A tyrosine on a loop of the target, a KTSC domain-containing protein from an uncultured Acetatifactor species, offered a binder both an aromatic ring to lean on and a hydroxyl for hydrogen bonding. A 65-residue helical minibinder was modelled against it. Every structure and binding outcome here was predicted by computer, and none was measured.

Target sequence: MQESESTQEKEDGTIRHISFYSGIIQTMGYDPQYALLEIRLVGDGKVRQYSDVPEETWYHLRESYHPDTYYRRHICGCYKEYVVLEGSA

Starting binder: SMRRRSYKRQIKALLELSKKKSDTAESLRRFRSKHNAAKNALNSGASDAEVERLISEFRSVVEAA

Predicted starting complex, target first:
Amino acid sequence: MQESESTQEKEDGTIRHISFYSGIIQTMGYDPQYALLEIRLVGDGKVRQYSDVPEETWYHLRESYHPDTYYRRHICGCYKEYVVLEGSA
Amino acid sequence: SMRRRSYKRQIKALLELSKKKSDTAESLRRFRSKHNAAKNALNSGASDAEVERLISEFRSVVEAA
């Protein structure tokens, strides 16, 4: 499906998330332009942003048969983490 | 089309500069906001004046950081 080039980029600067039904991950998203990975954990009012994450790591997480284990082993403590507050928007 | 290619190059240059300056989640969101607005306007066929204004806005936030 071809998407309109102008309507897919969010102009408020937020990263689009997908629902991801792992035991601890609620939603996640990735921006390949800035190599930013965002993870929202179940029951967390915060989004965790990881910098300098290679695009292949994003695909490995999405394809993982055990994404919670992958997150704990390959993302936590491996990339600089920033907390982004879940805004009202 | 030559002007449009110039706009693409300017936006890409600002993107690369912003990566060098990104050091907080807040600054990255601000950069992404202005980058996306300029890119969307260019890709949707907005006027030269509108695209130029949005590029100027992106440049301003990157250079102020």

That tyrosine, Tyr34, was contacted by the binder's Leu15, Ser18 and Lys19 in helix 1 and by Leu28 and Arg32 in helix 2. Arg32 also formed a salt bridge with the target's Asp31. In each round, a script made two binder mutations in the parent, the best design up to that point.

Round 1 combined K19R and S22A, and the model judged the variant more likely to bind. Lys19 had hydrogen-bonded to the backbone of the target's Gln33. Arg19 gave that up, stayed against Tyr34 and formed a salt bridge with the target's Asp52, a pairing that suits arginine's broad, charged tip. Ala22, in the loop after helix 1, grazed the target's Tyr82, where serine had made no lasting contact. Both mutations were carried forward.

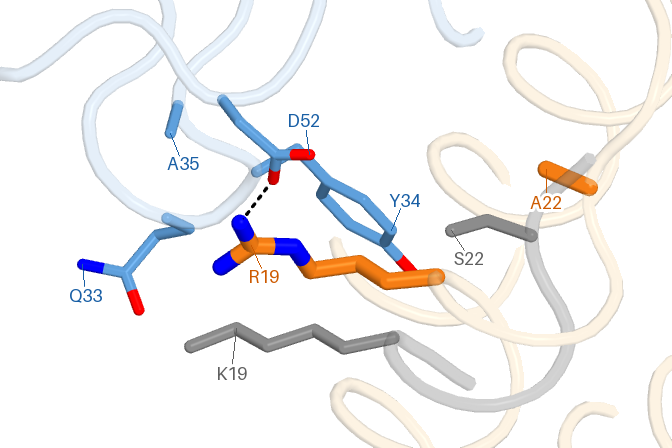
K19R and S22A near the target's Gln33, Tyr34 and Asp52, with old side chains gray, new ones orange and target residues blue. These views use one predicted model apiece and draw its polar contacts as dashes; only those that persist from model to model count as bonds in the text.

Round 2 tried T24F and R29H, which made predicted binding far less likely. Thr24 had only brushed the target's Tyr82, while Arg29 had hydrogen-bonded to the target's Asp12 backbone and rested on Gly13 and Thr14. Histidine may be too short to do the same, but the variant had no reliable placement to inspect.

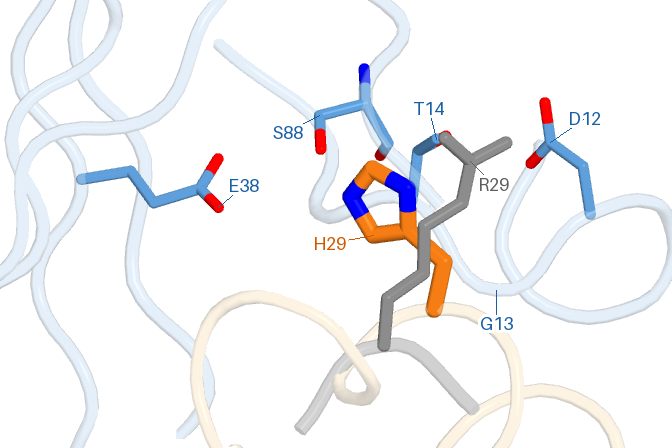
R29H with the target's Asp12, Gly13 and Thr14.

With D23R and H35V in round 3, the modelled chance of binding fell steeply. Asp23 had lain at the edge of the target's Tyr82, and His35 against its Gln33 and Tyr34. The model could not settle on a complex. Either reversing the loop's charge or replacing a flat ring with valine, which favors helices poorly, could have been responsible.

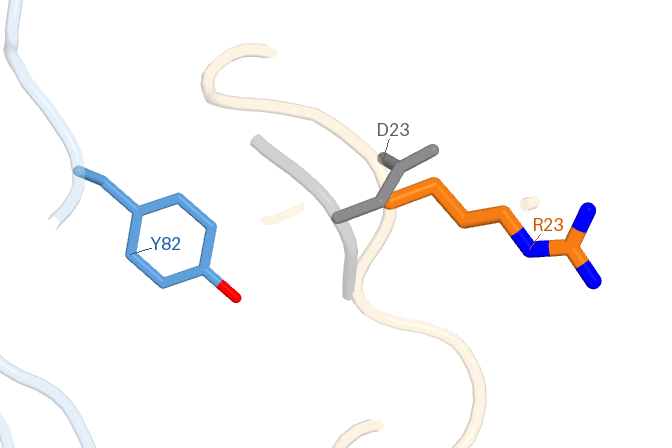
D23R overlaid on the parent's pose, beside the target's Tyr82.

Round 4 brought E26I and F58Q, and the design was less likely to bind, by the model. Position 26 held no target contact before or after. Phe58, in helix 3, had just reached the target's Tyr34, whereas glutamine did not. So small a change explains little, though losing a large hydrophobic residue may have loosened the binder's own core.

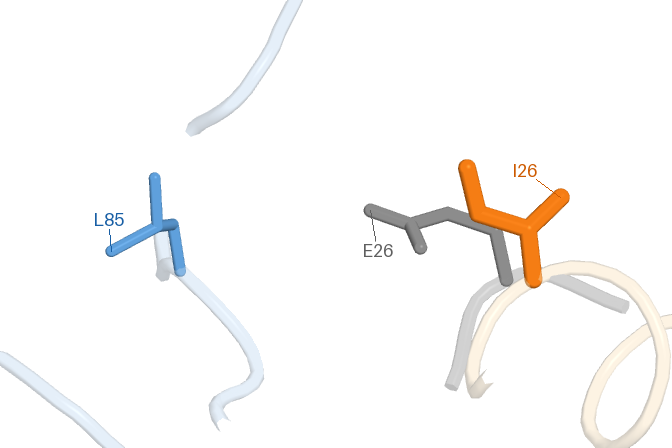
E26I with the target's Leu85.

In round 5, A25D and S33T left the binder much less likely to bind in the model. Ala25 had sat against the target's Val84, and Ser33 had hydrogen-bonded to the target's Glu11 backbone. No trustworthy pose emerged. A carboxylate is plausibly a poor neighbor for valine, and threonine's branch may have strained the helix.

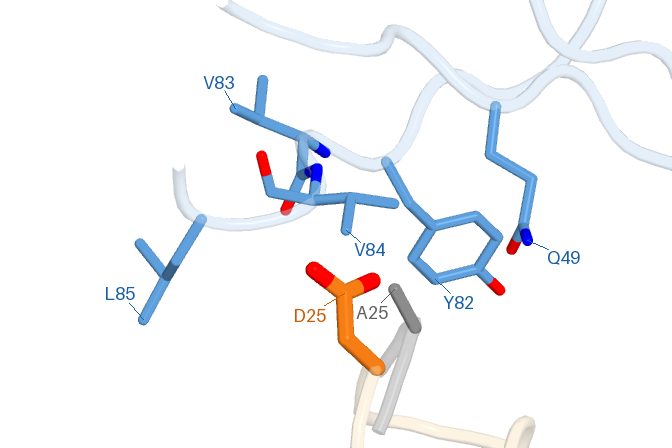
A25D overlaid on the parent's pose, near the target's Gln49, Tyr82 and Val84.

Round 6 paired D23L with R32L, and the predicted likelihood of binding dropped sharply. Asp23 had little contact to lose. Arg32, however, had bonded to the backbone of the target's Gly13 and Thr14, lain against Ile15 and Tyr34, and paired with Asp31. Leucine can make none of those polar bonds, which makes it the stronger suspect, although the complex was too uncertain to check.

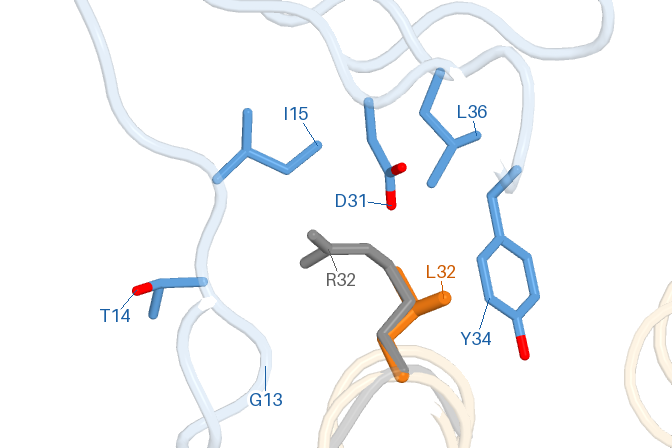
R32L overlaid on the parent's pose, among the target's Gly13, Thr14, Ile15, Asp31 and Tyr34.

The model rated round 7's variant, E26W with K39L, less likely to bind. Tryptophan at 26 found no steady partner on the target. Lys39 had hydrogen-bonded to the target's Gln33, which leucine merely skimmed, suggesting that this part of helix 2 was better served by a long polar side chain.

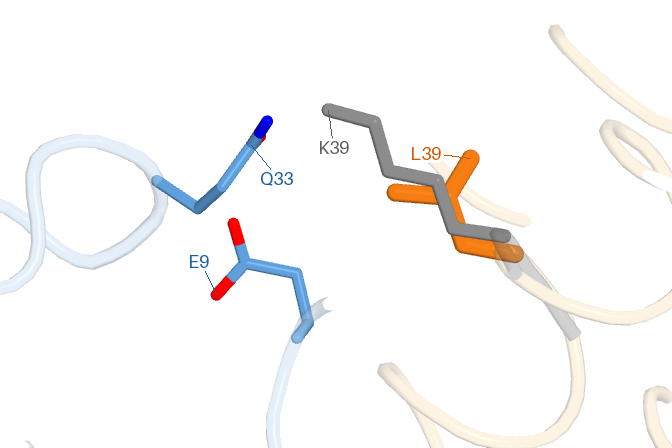
K39L with the target's Glu9 and Gln33.

Round 8 introduced L15K and K39R, making binding more likely by the model. Lys15 kept leucine's contacts with the target's Gln33 and Tyr34 and added a hydrogen bond to the Gln33 backbone, since lysine offers both a hydrocarbon stem and a polar tip. Arg39 traded lysine's hydrogen bond with Gln33 for simple contact and gained a salt bridge to the target's Glu9. Either gain could have helped, and the pair joined the parent.

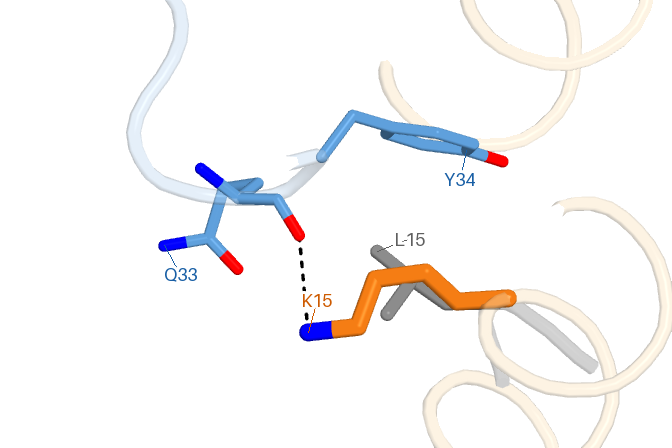
L15K beside the target's Gln33 and Tyr34.

After S6K and A49E in round 9, the design was about as likely to bind as before, according to the model. Neither position, in helices 1 and 3, engaged the target with either side chain. The binder's Ser33 picked up a contact with the target's Asp12, to no evident benefit, and the parent was retained.

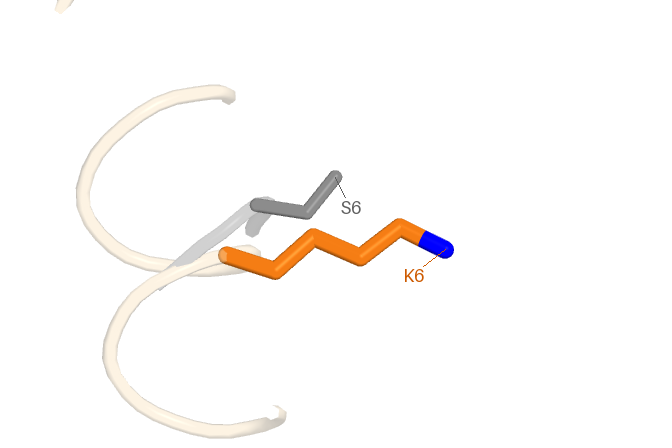
S6K, with no target residue near enough to draw.

Round 10 tested A25L and R39Q, and the model found binding far less likely. Ala25 had rested on the target's Val84, where leucine may have lacked room. Neutral glutamine could not reproduce Arg39's salt bridge to the target's Glu9. Without a dependable pose, both explanations remained guesses.

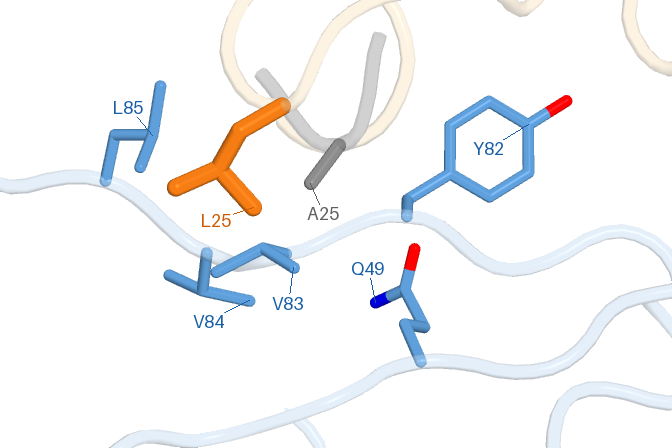
A25L overlaid on the parent's pose, near the target's Gln49, Tyr82 and Val84.

A25M and S33A, in round 11, lowered the predicted chance of binding. Flexible Met25 reached the target's Gln49 and Tyr82 as well as Val84. Ala33 touched the target's Asp12 but lost serine's hydrogen bond to the Glu11 backbone, and the binder's Lys15 lost its bond to the target's Gln33 backbone. The wider contact apparently did not repay those losses.

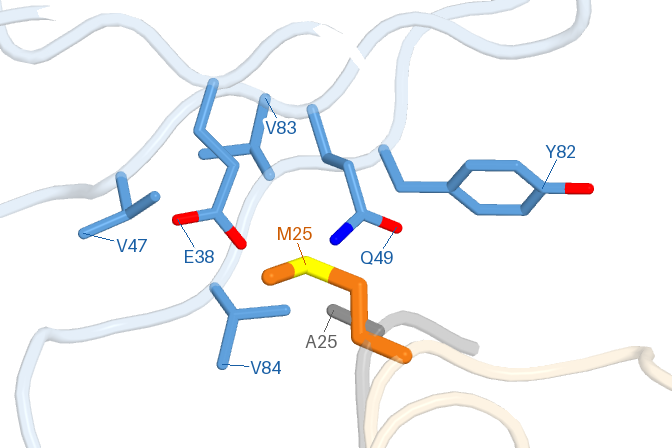
A25M among the target's Gln49, Tyr82 and Val84.

Round 12 made A22V and F58L, giving a variant much less likely to bind, by the model. Ala22 had lightly touched the target's Lys80 and Tyr82, and Phe58 its Tyr34. The variant could not be placed with confidence, and such faint contacts do not explain why. Branched valine might have distorted the loop, or leucine underfilled the binder's core.

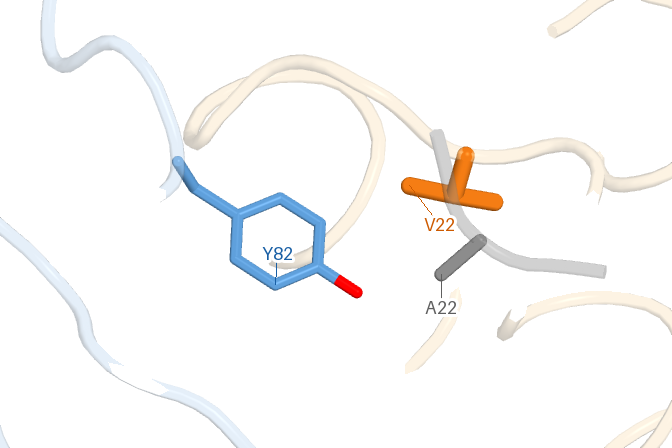
A22V beside the target's Tyr82.

For N36A and N40Y in round 13, predicted binding became far less likely. The two asparagines had gripped a target loop, Asn36 bonding to the Lys10 backbone and Asn40 to the Glu9 backbone and to Glu11. Small amides suit exposed backbone because they both donate and accept hydrogen bonds. Alanine and bulky tyrosine probably could not substitute, and no clear binding mode was found.

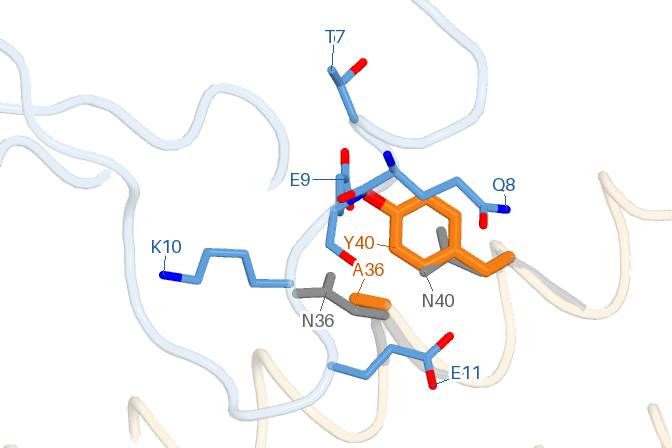
N36A and N40Y overlaid on the parent's pose, along the target's Thr7 to Glu11.

Round 14 combined K8E and K20P, and the variant emerged as more likely to bind in the model. Neither helix 1 position contacted the target before or after, but the pose shifted. The binder's Ala22 gained hydrogen bonds from its backbone to the target's Lys80 and Tyr82. Lys15 left the target's Gln33 and bonded to the Tyr34 backbone, while the binder's Ser18 lost its bond to Tyr34. Proline near the helix end may have reshaped the following loop, though its effect was not separated from Glu8's. This became the parent.

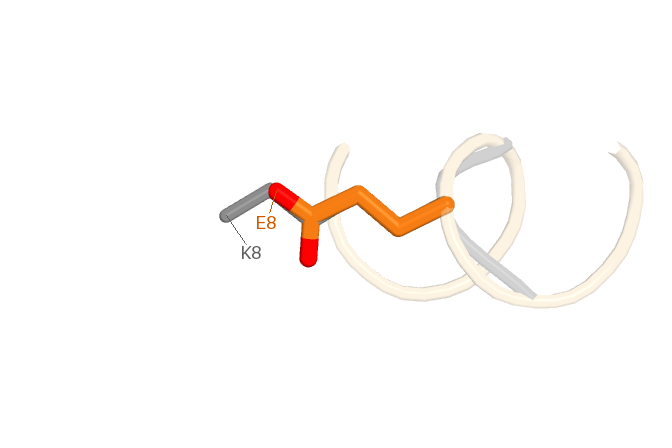
K8E with the old binder overlaid on the new pose and no target residue near enough to draw.

In round 15, K15E and A25G sharply reduced the modelled likelihood of binding. Lys15 had by then formed a salt bridge with the target's Asp52, which glutamate would be expected to repel. Ala25 had lightly touched the target's Gln49 and Tyr82 through Val84, and glycine removes that methyl while tending to weaken a helix. The model produced no credible complex.

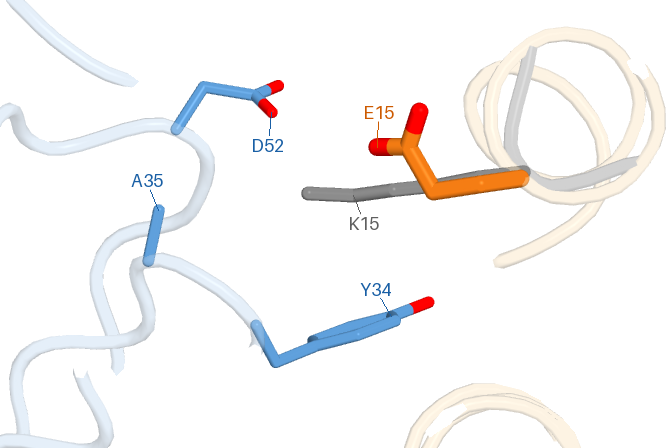
K15E overlaid on the parent's pose, near the target's Tyr34, Ala35 and Asp52.

Round 16 tried A25Y and F31Y, a pair the model considered far less likely to bind. Tyr25 pressed on the target's Gln49 and Val84 more firmly than alanine had, and position 31 only skirted the target's Tyr34 with either ring. The contacts did not account for the drop.

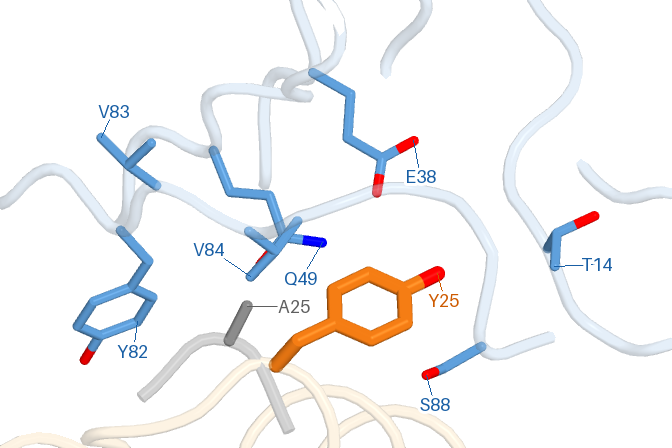
A25Y near the target's Gln49, Tyr82, Val83 and Val84.

With A22M and L28M in round 17, binding was much less likely, by the model. Met22 lay against the target's Tyr34 and Tyr82 but lost the backbone hydrogen bonds to Lys80 and Tyr82. Leu28 had nestled among the target's Tyr34, Leu36 and Tyr82, whereas methionine kept only Leu36 and reached toward Gln49. The longer side chains seem to have disturbed a close fit.

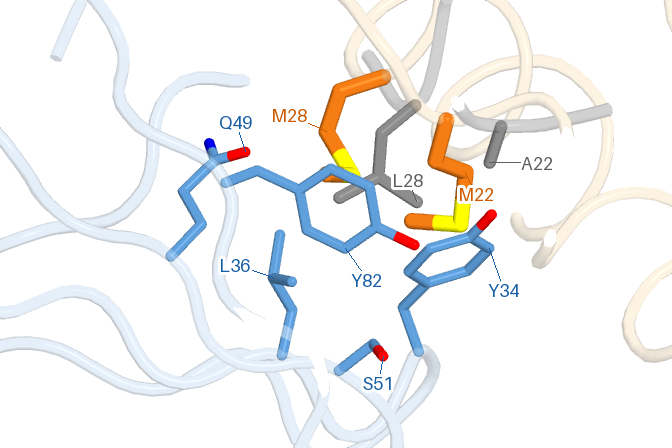
A22M and L28M among the target's Tyr34, Leu36, Gln49 and Tyr82.

The best design was the one from round 14, carrying K8E, L15K, K19R, K20P, S22A and K39R. The model placed it confidently and rated it far more likely to bind than the starting binder.

Final binder: SMRRRSYERQIKALKELSRPKADTAESLRRFRSKHNAARNALNSGASDAEVERLISEFRSVVEAA

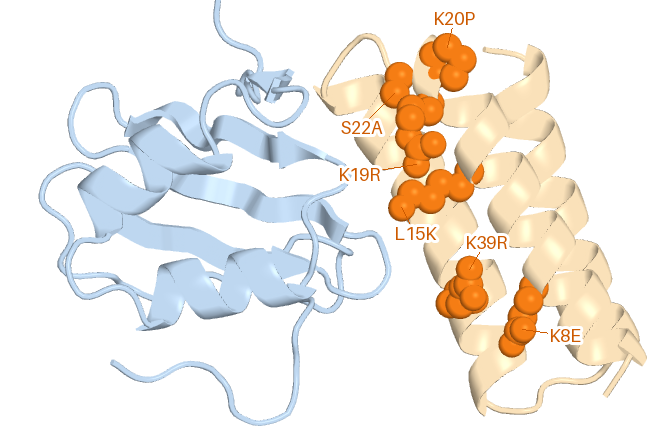
The final complex, with the target pale blue, the binder pale orange and side chains that differ from the start as orange spheres.

Because mutations came in pairs, the lessons for single positions are inferences. The predictions favor a binder that surrounds the target's Tyr34 and meets nearby acids with long, positive side chains: Lys15 and Arg19 for Asp52, and Arg32 for Asp31 and Glu9. They favor compact, hydrophobic Leu28 against the target's Tyr34, Leu36 and Tyr82, the ring of His35 against Tyr34, and a small residue at 22 whose backbone can bond to Lys80 and Tyr82. Amides suited binder positions 36 and 40, which in the final pose bonded to the target's Asp31 and Gln33. A positive residue at 39 was also preferred, although its salt bridge was not among the final contacts.

The predictions argue against an acid at binder position 15, leucine at 32 and anything bulkier than alanine at 22. They also favor keeping Ala25, since every variant that replaced it fared worse, whether the new residue was larger, smaller or charged. Above all, they disfavor giving up hydrogen bonds and salt bridges at this site in exchange for more hydrophobic bulk.